# A nanobody on the helical face of a reductase domain

An arginine stands near the start of a helix in the target, a reductase C-terminal domain-containing protein from Caballeronia arvi. The starting nanobody gathers its long CDR3 loop around this residue, while CDR1, CDR2 and the framework cover more of the helix. All structures and changes in binding described here are computed, not measured in the laboratory.

Target sequence: MAGIPRAGDAVFARTSPEDSGATVLHVRGDLLVGVETINRPRNFLLARTAINRGQRLDVDLFGQGAQPLNAALL

Starting nanobody: QVQLVESGGGSVQAGGSLRLSCAASGYTLSSYIFGWFRQAPGKEREGVAALDARDGSTYYADSVKGRFTVSLDNAKNTVYLQMNSLKPEDTALYYCAADDLRRPGDDSADDDIYWGQGTQVTVSA

A model of the two together, with the target as the first chain:
């Protein structure tokens, strides 16, 4: 189990209206603890395995929006 | 470049089993994450299983946990999805996917990972 989201975790979201894509990450401190995706299969794979491995997220890099998820995983 | 070819789909009665295969081209697979996705008619494609080739760790969607097993045979460069206790709601087009962790992405729906052509699984009541 990679982690259990709880109240107070930070939520970072990216959406793309043009293709209805979405990636929503749940972060505790800088630890990635949850993921939800729509039409973003790579982000699903990256995030699910990152949660299993206990990886941390560069929240500033991901939150600023320009870099793909794999570049923001530590 | 990685090419993925699925096989093993077919029709089976509820309670039956199928084993899907995804043959990968001749690259070293140790830096890849593999995934199985499925899409039923009128529904969005959903991830059902993943395997991280770096350490062998796996993920399963709650709807298939305990029934499906993903595995990798390095000698054959093949990822498998063993599907047991199949239910009619498992009916879908199943896709193998592979992500080379060294490749940069662009956060788009279409270009971030490698896909197979898909193999149909049909489960009748």
């Amino acid at each position: 189990m990679a982690g259990i989201p709880r109240a107070g975790d930070a939520v970072f979201a990216r959406t793309s209206p043009e293709d209805s894509g979405a990636t929503v990450l749940h972060v505790r401190g800088d630890l990635l603890v949850g993921v939800e995706t729509i039409n973003r299969p790579r982000n699903f794979l990256l995030a699910r395995t990152a949660i299993n491995r206990g990886q941390r997220l560069d929240v500033d890099l991901f939150g600023q929006g320009a870099q793909p998820l794999n570049a923001a995983l530590l | 470049q990685v090419q993925l070819v699925e096989s093993g789909g077919g029709s089976v009665q509820a309670g039956g089993s199928l084993r899907l295969s995804c043959a990968a081209s001749g690259y070293t697979l140790s830096s890849y994450i593999f995934g199985w996705f499925r899409q039923a008619p009128g529904k969005e494609r959903e991830g059902v299983a993943a395997l991280d080739a770096r350490d062998g760790s796996t993920y399963y969607a709650d709807s298939v946990k305990g029934r499906f097993t993903v595995s990798l045979d390095n000698a054959k460069n093949t990822v498998y999805l063993q599907m047991n206790s199949l239910k009619p709601e498992d009916t879908a087009l199943y896709y193998c996917a592979a992500d080379d962790l060294r490749r940069p992405g662009d956060d788009s729906a279409d270009d971030d990972i490698y896909w197979g052509q898909g193999t149909q699984v049909t489960v009748s009541a």

Numbering runs sequentially along each chain, without an antibody scheme. The arginine is target Arg42, which forms a salt bridge with binder Asp99. Beside it, target Pro41, Phe44, Leu45 and Leu46 offer a nonpolar surface to binder Ile33, Phe37, Ile113 and Trp115. Farther along, target Arg48, Asn52 and Arg53 face CDR2.

Each trial makes one mutation in the running best and is judged against it. Only a predicted improvement is carried forward.

## The CDR2 edge and the outer reach of CDR3

In trial 1, Tyr59→Asn in the binder's CDR2 has a neutral influence on predicted binding. Tyrosine rests against target Phe44 and Arg48, whereas asparagine lies against Arg48 and Asn52. The new contact may compensate for the lost aromatic one. The starting design remains the running best.

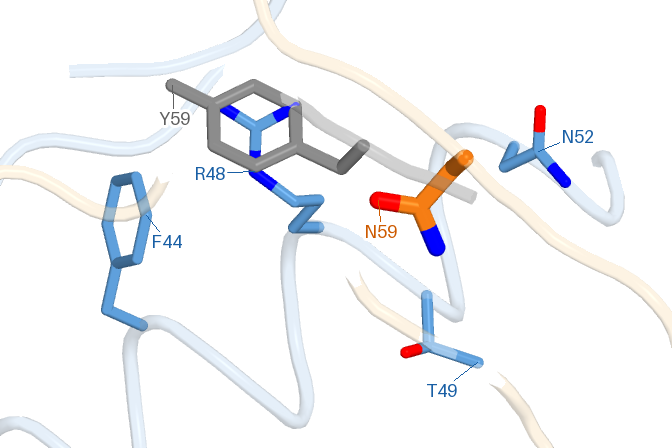
Tyr59→Asn, with the old side chain in gray, the new one in orange, and target Phe44, Arg48, Thr49 and Asn52 in blue. Each close-up shows one of several predicted models, with close polar atoms joined by dashes; the text follows the consensus of the predictions, so the two can differ.

Should the binder carry Ala109→Tyr in CDR3, as in trial 2, its affinity is expected to hold steady. Alanine only grazes target Asp19, Asn39 and Arg40, and tyrosine finds no lasting partner. The large ring apparently adds little beside these polar loop residues.

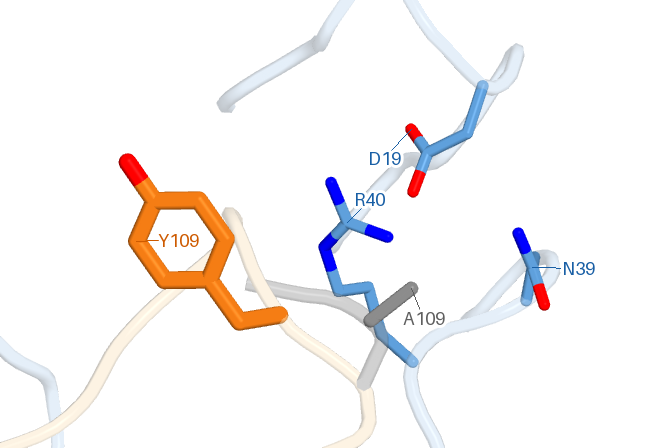
Ala109→Tyr near target Asp19, Asn39 and Arg40.

For the Tyr59→Arg variant of trial 3, predicted binding deteriorates. The ring that meets target Phe44 and Arg48 is gone, and the binder can no longer be placed reliably. Repulsion between the new positive charge and target Arg48 is a plausible cause.

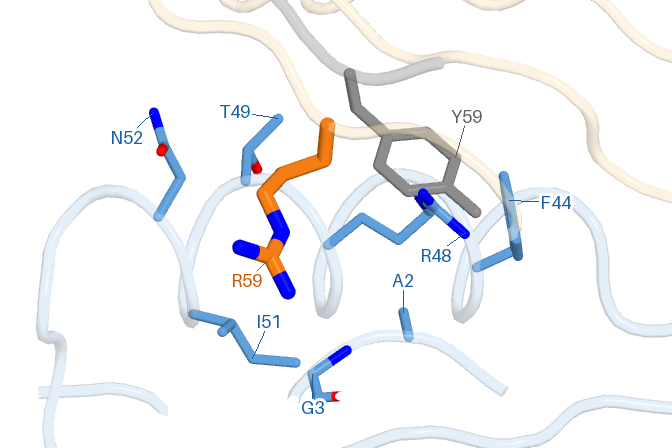
Tyr59→Arg among target residues including Phe44, Arg48, Ile51 and Asn52.

Tyr59→Lys, at the same CDR2 position in trial 4, is predicted to disfavor binding. The bound arrangement is again uncertain, so lysine's contacts are unknown. Since neutral asparagine is tolerated, losing the ring seems an incomplete explanation, and a long cationic chain probably suits this neighborhood poorly.

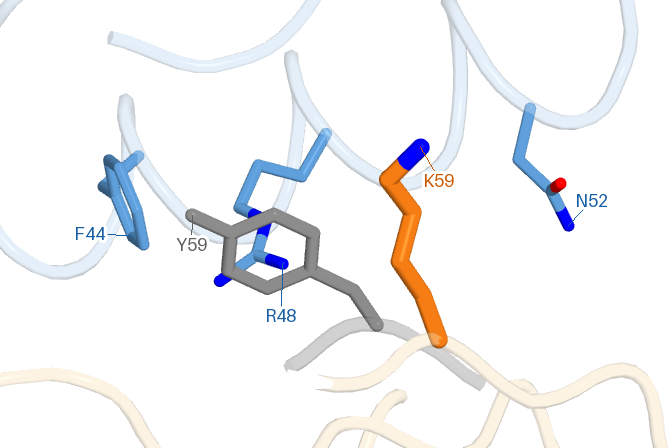
Tyr59→Lys beside target Phe44, Arg48 and Asn52.

## The surroundings of target Arg42 and Arg48

With Pro104→Leu in CDR3, in trial 5, the binder's predicted affinity rises. Proline makes only glancing contact with target Arg42 and Asn70. Leucine forms a backbone hydrogen bond to Arg42 and settles against target Pro68 and Ala71. Replacing proline frees the backbone and supplies a longer nonpolar side chain, and either could help. This variant becomes the running best.

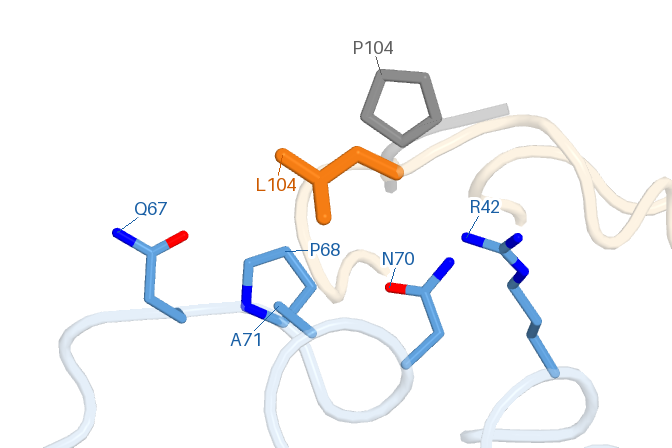
Pro104→Leu with target Arg42, Gln67, Pro68, Asn70 and Ala71.

For the CDR2 variant Tyr59→Gln, in trial 6, modelled binding weakens. Glutamine gives up target Phe44, stays against Arg48 and hydrogen-bonds to Asn52. Nearby, binder Ser57 gains a hydrogen bond to target Asn52 and binder Tyr60 a backbone bond to target Arg48, while binder Thr58 loses its backbone bond to Asn52. In this design, the gains apparently do not cover the losses.

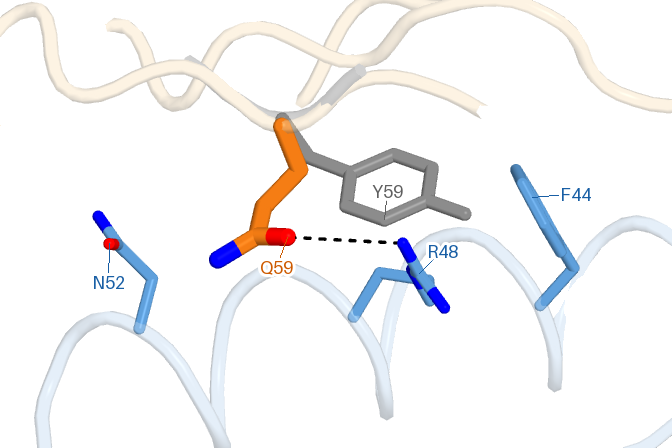
Tyr59→Gln beside target Phe44, Arg48 and Asn52.

In trial 7, Asp111→Glu within the binder's CDR3 is computed to disfavor binding. The mutation keeps the negative charge and adds a methylene group. Neither residue holds a persistent contact with the target here, so the contacts leave the decline unexplained.

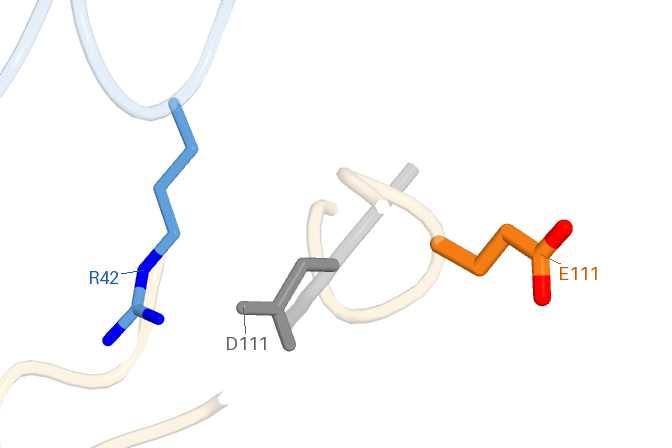
Asp111→Glu near target Arg42.

Should CDR2 carry Tyr59→Leu, as in trial 8, affinity is predicted to fall sharply. Tyrosine's fit against target Phe44 and Arg48 gives way to a complex with no dependable geometry. Leucine offers neither a flat ring nor a polar tip, which suggests that hydrophobic bulk alone does not satisfy this partly polar site.

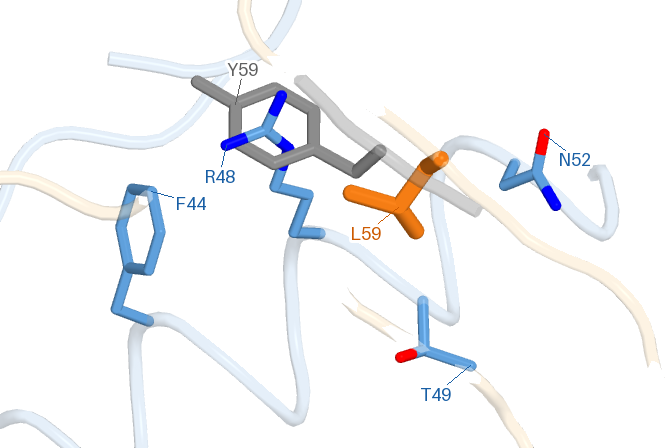
Tyr59→Leu with target Phe44, Arg48, Thr49 and Asn52.

For the CDR3 variant Leu101→Pro, in trial 9, predicted binding improves. Leucine merely brushes target Leu46 and Asn70, whereas with proline the backbone hydrogen-bonds to Asn70. Binder Ser57 also comes to rest against target Asn52. Proline restricts backbone rotation and may hold the loop in a shape suited to the new bond. Pro101 joins Leu104 in the running best.

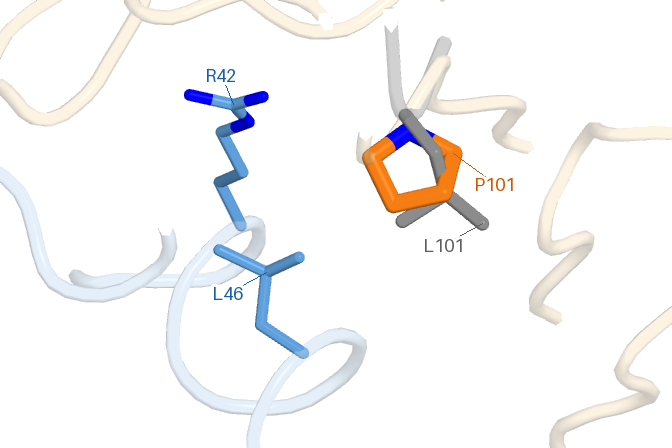
Leu101→Pro near target Arg42 and Leu46.

## The helix face and its flanks

In trial 10, Ile33→Lys within CDR1 is predicted to disfavor binding strongly. Isoleucine covers target Leu45, Leu46 and Thr49, while the lysine variant has no trustworthy placement. Burying a charge against this largely nonpolar patch would strip it of water with little in return, a likely reason for the loss.

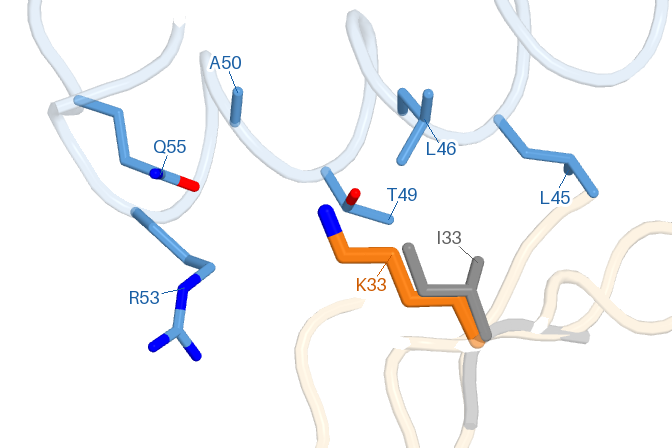
Ile33→Lys laid onto the earlier design's pose, with target residues including Leu45, Leu46 and Thr49.

If the binder carries Asp52→Glu in CDR2, as in trial 11, its computed affinity falls. Both acids touch target Thr49 and form a salt bridge with Arg53, but their neighbors fare differently. Binder Asp55 loses its salt bridge to target Arg53, binder Ser57 leaves target Asn52, and binder Tyr59 loses a hydrogen bond that it makes to target Arg48 in the running best. The longer acid seems to keep its own pairing by displacing the loop.

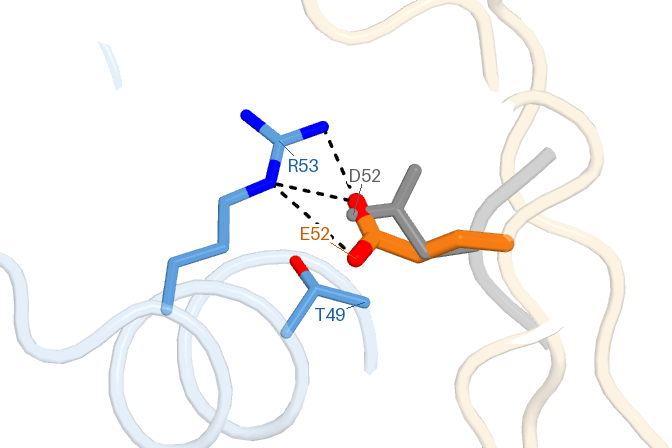
Asp52→Glu beside target Thr49 and Arg53.

For the CDR3 variant Leu104→Ile, in trial 12, predicted binding persists essentially unchanged. Isoleucine only skims target Arg42, without leucine's backbone bond or its contacts with target Pro68 and Ala71. Binder Asp112 also loses touch with Arg42. These losses do not account for a neutral result, and they caution against crediting leucine's particular contacts for the gain in trial 5. Leu104 stays.

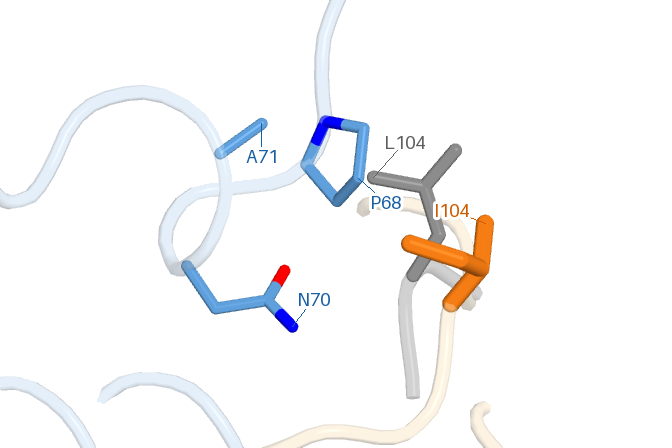
Leu104→Ile near target Pro68, Asn70 and Ala71.

Asp52→Gln within CDR2, in trial 13, heavily disfavors modelled binding. The salt bridge to target Arg53 disappears, leaving faint contact with it and with Thr49. Binder Arg54, Ser57 and Asp112 also lose their contacts with target Arg53, Asn52 and Arg42, respectively. Glutamine is about as long as glutamate but uncharged, so its larger penalty suggests that charge matters here as well as length.

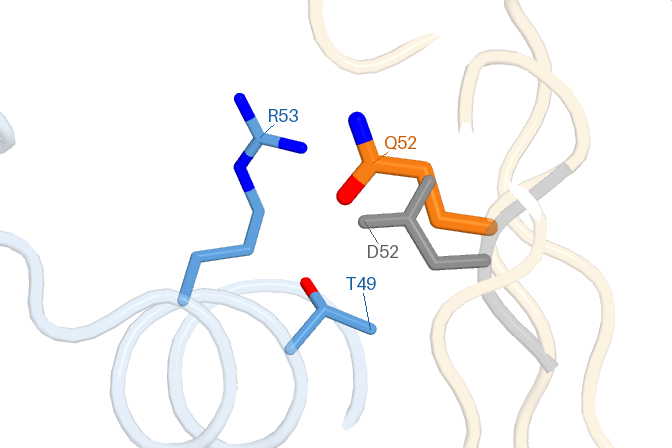
Asp52→Gln beside target Thr49 and Arg53.

Should the present running best carry Tyr59→Gln in CDR2, as in trial 14, its affinity is predicted to rise. Tyrosine lies against target Phe44 and Arg48 and hydrogen-bonds to the latter. Glutamine lies against Arg48 and Asn52 and hydrogen-bonds to both, as suits an amide that can donate and accept. Binder Ser57 gains a hydrogen bond to target Asn52, and binder Tyr60 and Ala109 gain backbone bonds to target Arg48 and Asp19, respectively. Binder Asp112 loses contact with target Arg42.

The same mutation is unfavorable in trial 6, where glutamine lacks the hydrogen bond to Arg48. The two backgrounds differ only by Leu101→Pro, so a change in CDR3 appears to alter what CDR2 can use, perhaps by shifting how the binder sits. Gln59 is carried forward.

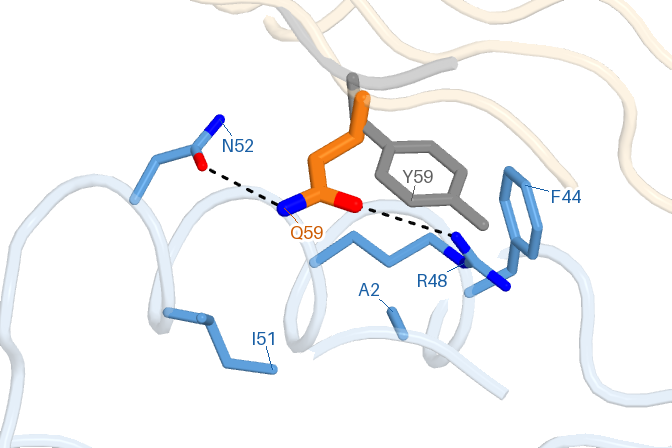
Tyr59→Gln with target Ala2, Phe44, Arg48, Ile51 and Asn52.

## CDR1 and CDR3 beside target Leu45 and Leu46

For the CDR1 variant Phe34→His, in trial 15, computed binding deteriorates. Either ring has only marginal contact with target Leu45. Elsewhere, binder Asp111 gains a close contact with target Arg42, while binder Ala109 loses its backbone bond to target Asp19. Phenylalanine may chiefly support the nanobody's own fold, a role that a smaller, polar ring would fill less well.

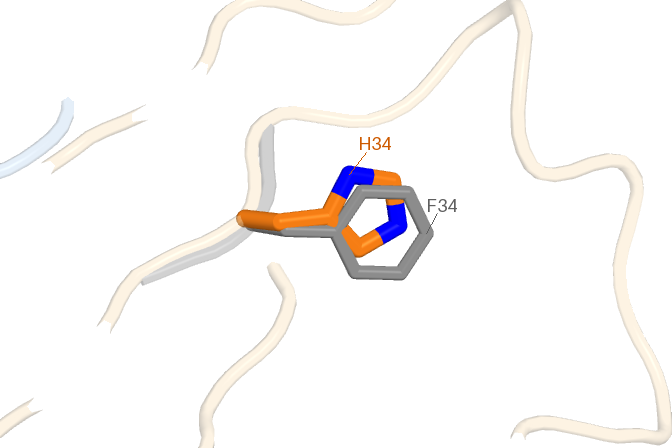
Phe34→His, with no target residue close enough to be drawn.

In trial 16, Pro101→Ile within CDR3 is expected to disfavor binding greatly. The backbone bond to target Asn70 is lost, and isoleucine scarcely reaches Arg42, Leu46 or Asn70. Binder Ser57 leaves target Asn52, and binder Asp111 loses the salt bridge it now makes with target Arg42. With both leucine and isoleucine inferior to proline, loop shape seems more important here than nonpolar bulk.

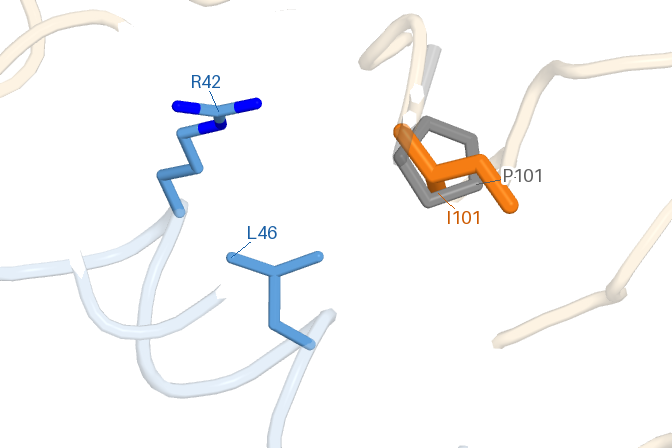
Pro101→Ile near target Arg42 and Leu46.

With Phe34→Val in CDR1, in trial 17, the binder's predicted affinity falls steeply. Contact with target Leu45 remains slight, and binder Asp107 even gains a salt bridge to target Arg40, so the interface contacts do not explain the fall. As with histidine, weaker internal support is possible, since valine fills much less space than phenylalanine.

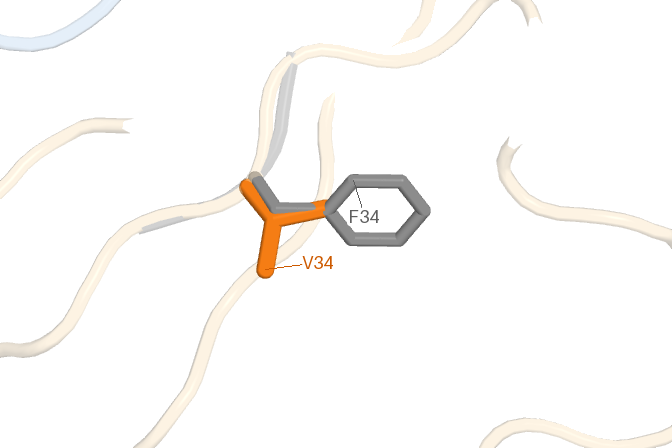
Phe34→Val, with no target residue near enough to appear.

For the CDR1 variant Gly35→Asp, in trial 18, predicted binding deteriorates severely. Glycine sits just within reach of target Leu45, and with aspartate the binder's position becomes uncertain. The mutation probably forces both bulk and charge into a tight, nonpolar space.

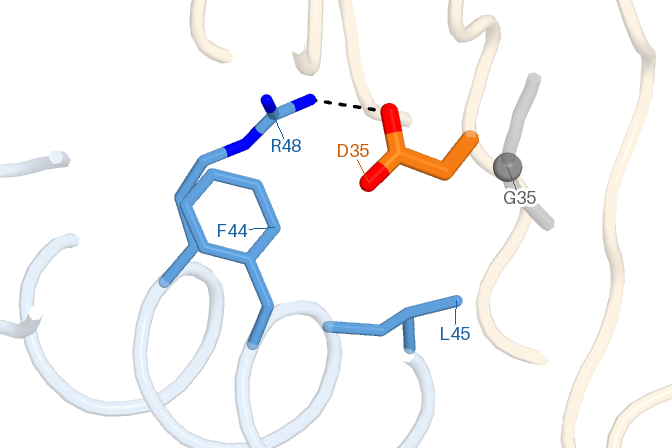
Gly35→Asp with target Phe44, Leu45 and Arg48.

## The interface as a whole

The overall best is the design from trial 14, which combines Tyr59→Gln, Leu101→Pro and Pro104→Leu. Its predicted binding is far better than that of the starting nanobody, and its interface is modelled with confidence.

Final nanobody: QVQLVESGGGSVQAGGSLRLSCAASGYTLSSYIFGWFRQAPGKEREGVAALDARDGSTQYADSVKGRFTVSLDNAKNTVYLQMNSLKPEDTALYYCAADDPRRLGDDSADDDIYWGQGTQVTVSA

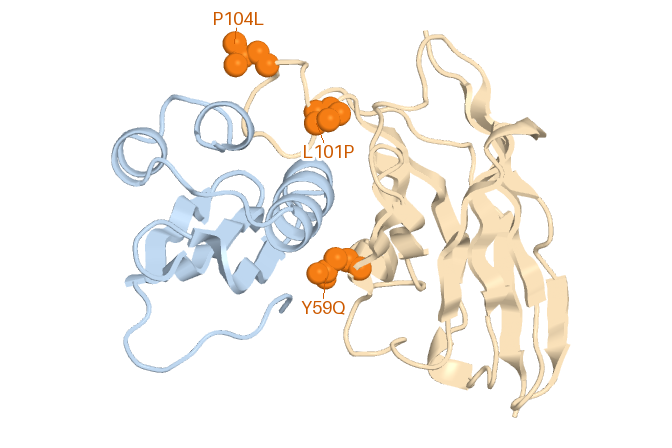
The final complex, with the target in pale blue, the binder in pale orange, and the side chains that differ from the start as orange spheres.

The predictions favor a nonpolar center with polar partners on either side. Binder Ile33, Phe37, Ile113 and Trp115 cover the hydrophobic face of the target helix, although only Ile33 among them is tested by mutation. Large, aromatic Phe34 and tiny Gly35 are preferred to the replacements tried. Charge at positions 33 and 35 is best avoided.

Toward target Arg48, Asn52 and Arg53, the predictions favor a short acid at binder position 52, with Asp55 sharing its salt-bridge partner. At position 59 they favor a hydrogen-bonding glutamine once Pro101 is present, and tyrosine or asparagine in the starting design. Arginine, lysine and especially leucine are disfavored where they are tried.

Around target Arg42, the favored CDR3 supplies the acids Asp99 and Asp111 and a network of backbone hydrogen bonds, while Asp107 pairs with target Arg14. Predicted binding is best with proline at position 101 and with leucine or isoleucine at position 104. Lengthening the aspartate at position 52 or 111 is disfavored, so a binder for this surface appears to need its charges precisely placed.